Antibody substitutions against a Mesotoga DUF2922 protein

The target is a DUF2922 domain-containing protein from unclassified Mesotoga: MRNLSVRWYDSTAKKSKGFYIKEPKETLTQAEVETVMGNLITLKAIPSSYAVDYAAVIDTQKNELFNLI

Starting antibody Fv, numbered sequentially along each chain: VH: EVKLEESGGGLVQPGGSMKLSCVASGITFSNVFMSWVRQSPEKGLEWVAEIQSKKYNYATHYAASVKGRFTISRDDSKSSVYLQMNNLRPEDTGIYYCTTEREGEHFIAYWGQGTSLTVSS VL: DIVLTQSPASLAVSLGQRATISCRASESLIHDGFKYLNWFQQRPGQPPKLLIYAISNLASGVPARFSGSGSGTDFSLNIHPMEEDDTAMYFCQQDYGYPLTFGGGTKLEIK

Every structure here, and every gain, loss or tie in binding, is a computational estimate rather than a measurement.

1. Problem: Heavy Phe33 rests against target Tyr9. Is Phe33→Ser likely to harm binding? Solution: No, it is predicted to be neutral, and the starting design remains the baseline. Serine makes no lasting contact, but heavy Gln52 and His61 settle against target Ser11 and Thr12, perhaps compensating.

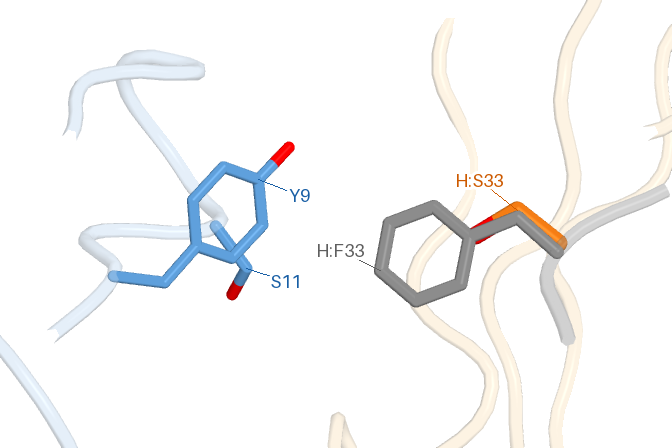
Heavy Phe33→Ser, with the old side chain gray, the new one orange, and target Tyr9 and Ser11 blue. Each close-up shows one of several predicted models, with close polar atoms joined by dashes; the description keeps to bonds found in a majority of the models.

2. Problem: Heavy Tyr56 lies against target Tyr9 and Ser11 and hydrogen-bonds to Asp53, while heavy Arg102 has no stable contact. What happens with Tyr56→Phe plus Arg102→Gln? Solution: Predicted binding deteriorates. Gln102 also lacks a partner, and Phe56 keeps the packing without the hydrogen bond. The missing hydroxyl is a plausible cause, though this pair cannot isolate it.

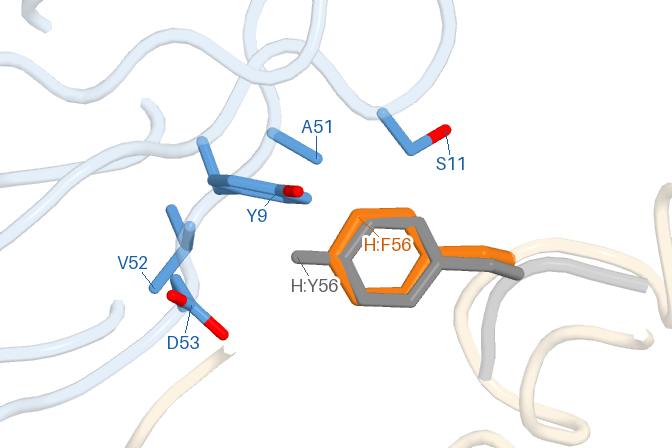
Heavy Tyr56→Phe with target Tyr9, Ser11 and Asp53.

3. Problem: Light Gly97 grazes target Ala13, Lys14 and Lys15. How would Gly97→Leu change engagement? Solution: It weakens modelled engagement. Leucine adds no firm contact, while target Lys15 loses its hydrogen bond to the light Tyr96 backbone and its packing with light His31 and Tyr36. The loop may need glycine's small size or flexibility.

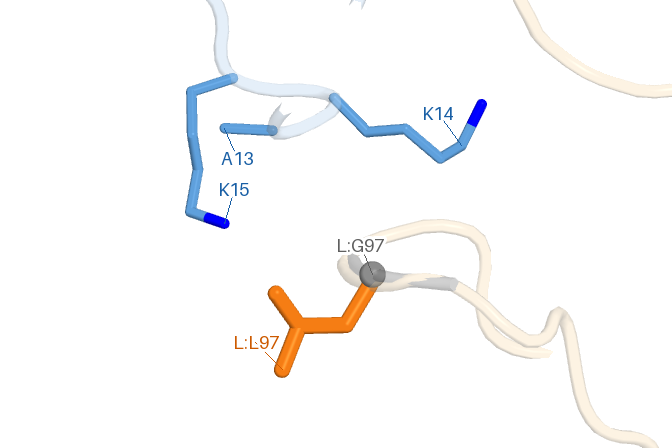
Light Gly97→Leu with target Ala13, Lys14 and Lys15.

4. Problem: Heavy Phe33 contacts target Tyr9, and light Asp95 brushes target Lys14. Could you tell whether Phe33→Trp with Asp95→Glu gains or loses affinity? Solution: It loses a great deal of predicted affinity. No reliable bound arrangement emerges, so contacts cannot explain why. Either larger side chain might crowd the interface.

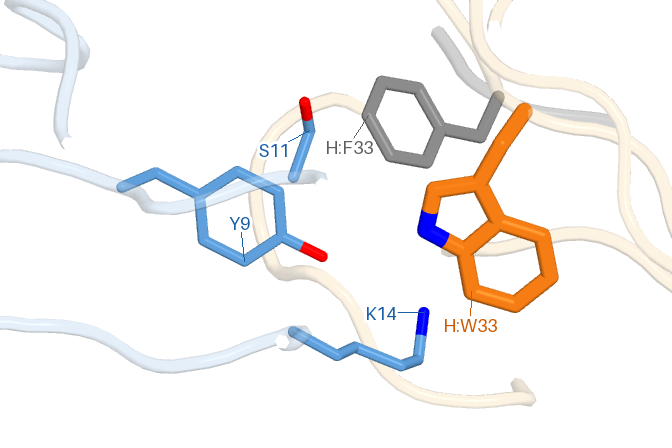
Heavy Phe33→Trp with target Tyr9, Ser11 and Lys14.

5. Problem: Heavy Gly104 hydrogen-bonds through its backbone to target Arg7. Can the Gly104→His variant out-bind the baseline? Solution: Yes, it is predicted to, and it becomes the baseline. Histidine keeps the backbone bond and also leans on target Tyr54, where its ring probably supplies a packing surface that glycine lacks.

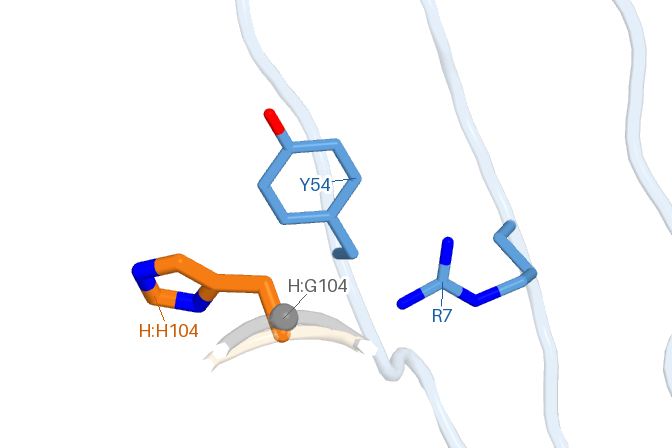
Heavy Gly104→His with target Arg7 and Tyr54.

6. Problem: Heavy Tyr56 touches target Tyr9 and Ser11 and bonds to Asp53. Is Tyr56→Phe alone likely to be harmful? Solution: Yes, it is predicted to harm binding. The packing survives, but the hydrogen bond goes. The hydroxyl appears to be worth more than the salt bridge that heavy Lys55 now forms with target Asp53.

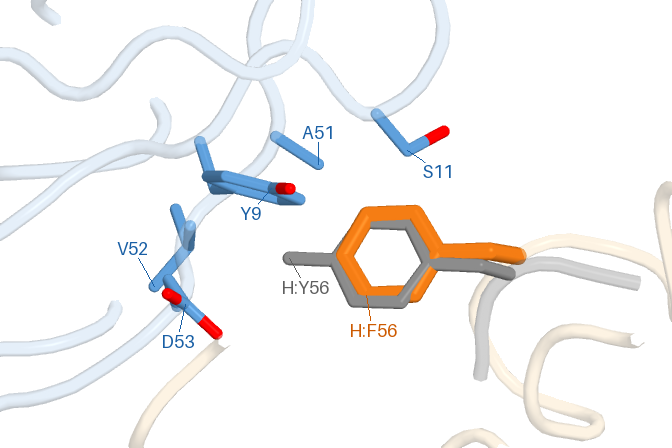
Heavy Tyr56→Phe beside target Tyr9, Ser11 and Asp53.

7. Problem: Light Tyr36 lies along target Lys15 and hydrogen-bonds to the target Ser16 backbone. What happens when the binder carries Tyr36→Ile? Solution: Computed binding deteriorates sharply. Isoleucine makes neither contact, and salt bridges to target Arg7 and Lys17 disappear, although one forms to Lys14. Tyrosine's reach and hydroxyl may hold this target strand in position.

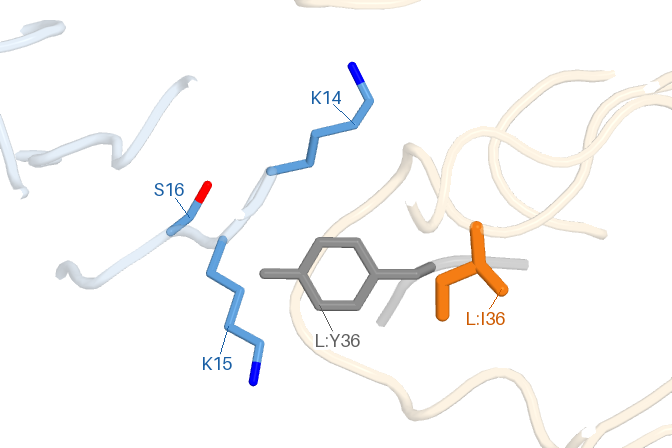
Light Tyr36→Ile with target Lys14, Lys15 and Ser16.

8. Problem: Light Tyr98 presses against target Lys14. How would Tyr98→Asn change engagement? Solution: It is expected to weaken engagement. Asparagine only skims target Thr12, and other losses include light Leu100's contact with Lys14. A small polar group probably covers lysine's hydrocarbon stem less well than a ring does.

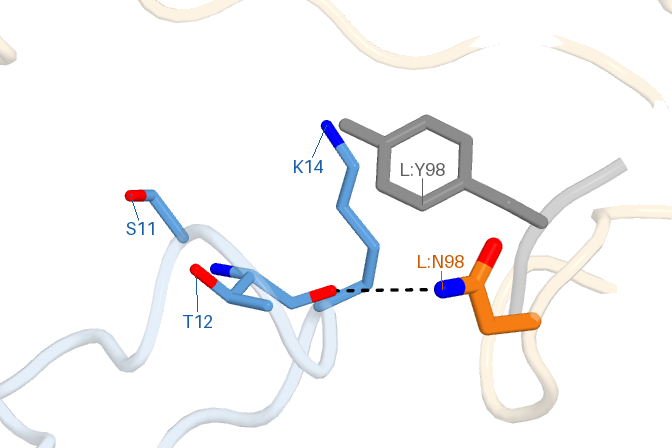
Light Tyr98→Asn with target Ser11, Thr12 and Lys14.

9. Problem: Heavy Tyr56 spans target Tyr9, Ser11 and Asp53. Would you expect Tyr56→Asn to gain or lose affinity? Solution: Predicted affinity falls steeply. Only a faint contact with target Ser11 remains. Losing the ring's packing as well as the hydrogen bond likely explains why asparagine fares worse than phenylalanine.

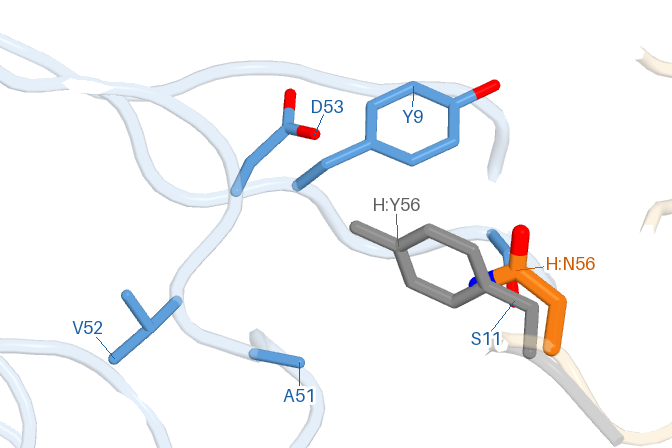
Heavy Tyr56→Asn with target Tyr9, Ser11 and Asp53.

10. Problem: Light Asp32 forms a salt bridge with target Lys17, and light Tyr98 covers target Lys14. Can Asp32→Leu with Tyr98→Lys out-bind the baseline? Solution: No, it is predicted to fall far short, and its placement is uncertain. Removing a negative charge and adding a positive one may both be unwelcome beside these lysines.

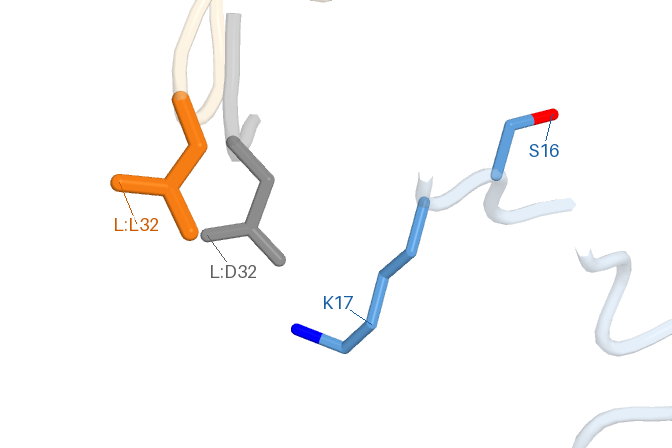
Light Asp32→Leu, overlaid on the earlier design's pose, with target Ser16 and Lys17.

11. Problem: Heavy Tyr56 meets target Tyr9, Ser11 and Asp53, while light Phe34 covers target Arg7, Ser16, Lys17 and Gly18. Is Tyr56→Arg with Phe34→Gln likely to be harmful? Solution: Yes, the predicted harm is large. Arg56 touches Ser11 and forms a salt bridge with Asp53 but leaves Tyr9, and Gln34 retains only Ser16. Heavy Lys55 also loses its bonds to the target backbone. The new charge pair apparently cannot offset these losses.

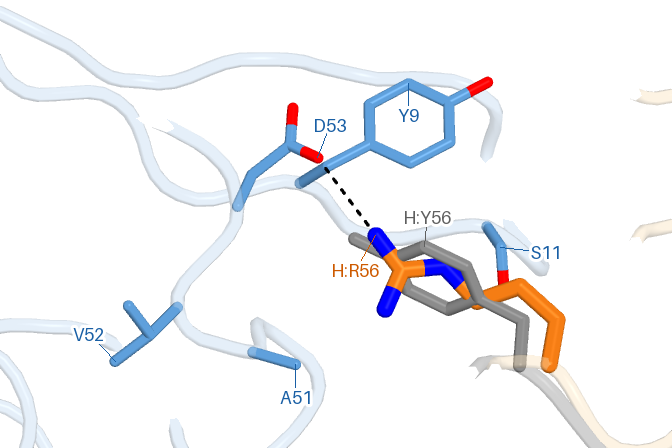
Heavy Tyr56→Arg with target Tyr9, Ser11 and Asp53.

12. Problem: Heavy Tyr56 bonds to target Asp53, and heavy His104 contacts target Arg7 and Tyr54. What happens with Tyr56→Phe plus His104→Ser? Solution: Modelled binding deteriorates greatly. Phe56 again loses the hydrogen bond, but the drop exceeds that of variant 6, suggesting that histidine matters too. Ser104 keeps the same partners, so contacts alone do not explain the difference.

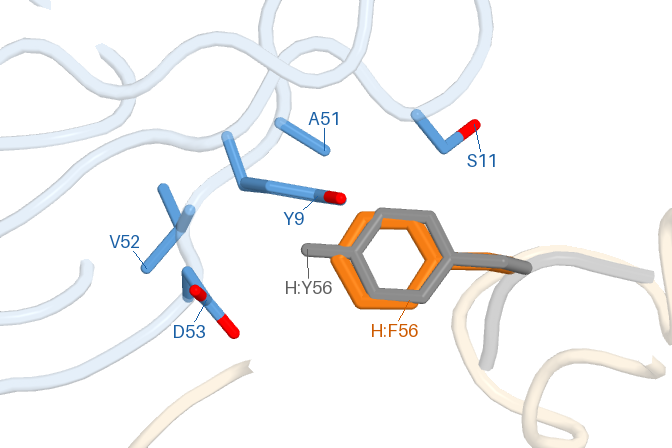
Heavy Tyr56→Phe near target Tyr9, Ser11 and Asp53.

13. Problem: Heavy Phe33 touches target Tyr9, and light Tyr36 holds target Lys15 and the Ser16 backbone. How would Phe33→Ser with Tyr36→Phe change engagement? Solution: It severely weakens predicted engagement, leaving no trustworthy structure of the complex. Since Ser33 is tolerated in variant 1, suspicion falls on the lost Tyr36 hydroxyl, though the combination could be responsible.

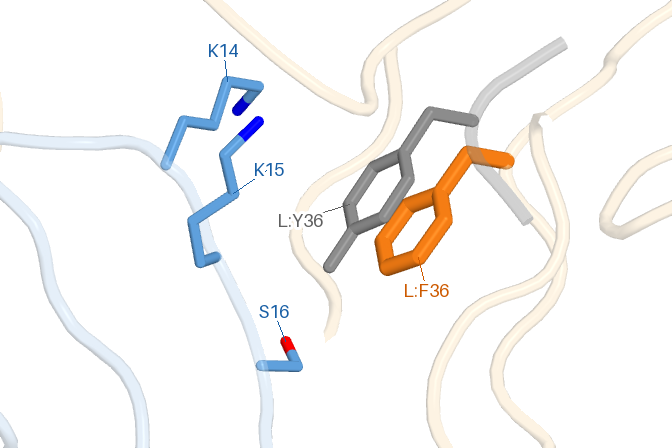
Light Tyr36→Phe with target Lys14, Lys15 and Ser16.

14. Problem: Heavy Glu50 forms a salt bridge with target Lys14, while light Tyr96 holds target Lys15 by packing and a backbone hydrogen bond. Can you say whether Glu50→Gln with Tyr96→Lys gains or loses affinity? Solution: It loses computed affinity. Lys96 preserves both interactions, but Gln50 loses the bridge. Either change makes the binder more positive, which probably suits these lysines poorly.

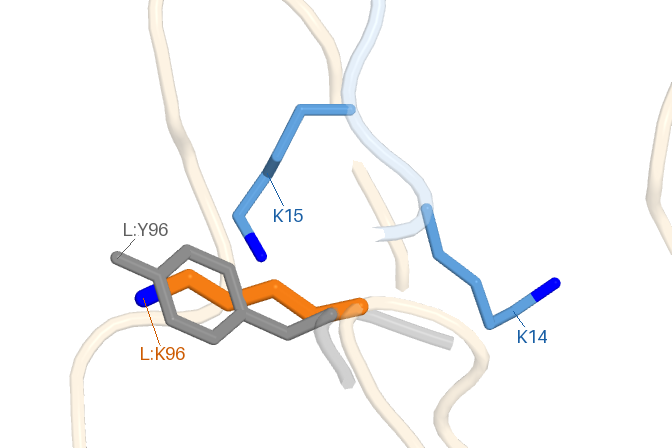
Light Tyr96→Lys with target Lys14 and Lys15.

15. Problem: Heavy Tyr56 reaches target Tyr9, Ser11 and Asp53, and light Phe34 spans target Arg7 and Ser16 through Gly18. Can Tyr56→Gln with Phe34→Met out-bind the baseline? Solution: No, it falls short in the prediction. Gln56 keeps only Ser11, and Met34 only Ser16 and Lys17. Flexible chains seem to cover these patches less fully than flat rings.

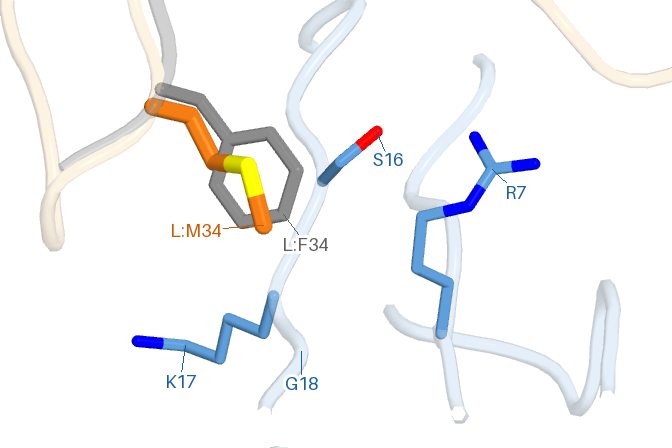
Light Phe34→Met with target Arg7, Ser16, Lys17 and Gly18.

16. Problem: Light Phe34 lies over target Arg7 and Ser16 through Gly18, and light Leu100 touches target Lys14. Is Phe34→Tyr with Leu100→Tyr likely to be harmful? Solution: No, predicted binding stays about level, and the baseline is kept. Tyr34 preserves the packing, while Tyr100 both touches and hydrogen-bonds to Lys14. That bond may merely repay the cost of displacing water, or the substitutions may offset each other.

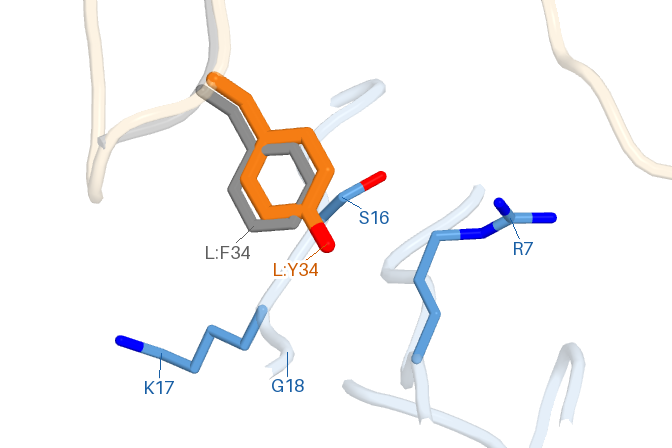
Light Phe34→Tyr with target Arg7, Ser16, Lys17 and Gly18.

17. Problem: Heavy His106 sits against target Tyr9 and hydrogen-bonds to Asp53. What happens when the binder carries His106→Phe? Solution: Binding is predicted to deteriorate badly, with no dependable arrangement to inspect. Phenylalanine lacks histidine's ring nitrogens, so it may leave the target's carboxylate facing a nonpolar surface.

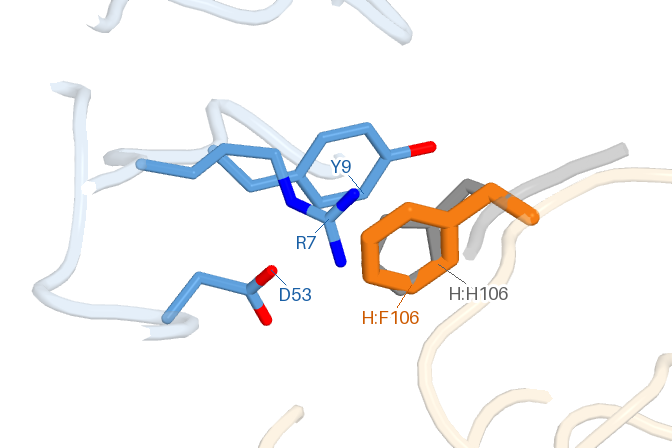
Heavy His106→Phe with target Arg7, Tyr9 and Asp53.

18. Problem: Light Tyr96 packs against target Lys15 and bonds to it through its own backbone, while light Tyr98 covers target Lys14. How would Tyr96→Gly with Tyr98→Phe change engagement? Solution: The pair strengthens predicted engagement and enters the baseline. Gly96 keeps only the backbone bond, and Phe98 touches target Thr12 as well as Lys14. Heavy Phe33, Tyr56 and His61 gain packing with target Ser11, Ala51 and Thr12, respectively. Less bulk may let the target settle closer, but neither substitution can be credited alone.

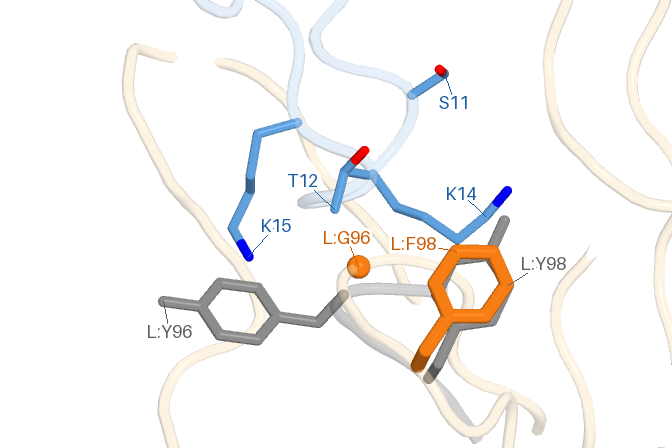
Light Tyr96→Gly and Tyr98→Phe with target Ser11, Thr12, Lys14 and Lys15.

The best design carries heavy Gly104→His, light Tyr96→Gly and light Tyr98→Phe. It is predicted to bind far better than the start, through a confidently modelled interface in which heavy His104 also hydrogen-bonds to target Asn67.

Final sequence: VH: EVKLEESGGGLVQPGGSMKLSCVASGITFSNVFMSWVRQSPEKGLEWVAEIQSKKYNYATHYAASVKGRFTISRDDSKSSVYLQMNNLRPEDTGIYYCTTEREHEHFIAYWGQGTSLTVSS VL: DIVLTQSPASLAVSLGQRATISCRASESLIHDGFKYLNWFQQRPGQPPKLLIYAISNLASGVPARFSGSGSGTDFSLNIHPMEEDDTAMYFCQQDGGFPLTFGGGTKLEIK

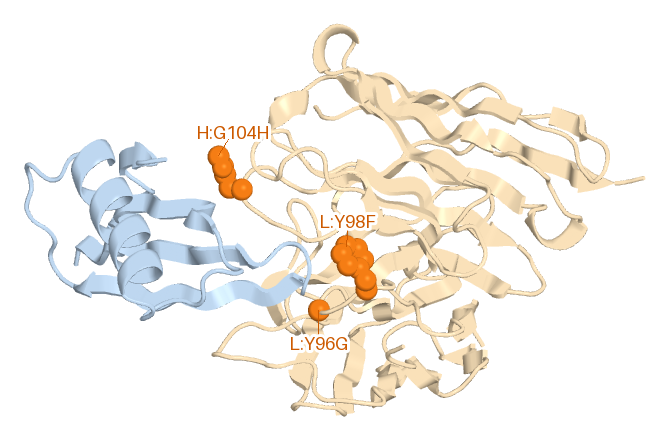
The final complex, with the target pale blue, the binder pale orange and side chains that differ from the start as orange spheres.

Around target Tyr9 and Asp53, the predictions favor rings that both pack and hydrogen-bond: tyrosine at heavy 56 and histidine at heavy 106. They also favor histidine at heavy 104, against target Tyr54. Along target Lys14 through Gly18, they favor tyrosine at light 36 and aromatic rings at light 34 and 98, with acids at heavy 50 and light 32 to meet the lysines. The evidence for light 34 and both acids comes only from paired substitutions.

Glycine appears to suit light 97, and also light 96 when phenylalanine occupies light 98, while heavy 33 can do without its ring in the starting design. The predictions argue against bulk at light 97, extra positive charge near the target's lysines, replacing the key rings with nonaromatic side chains, and removing the polar groups that reach target Asp53 and the Ser16 backbone.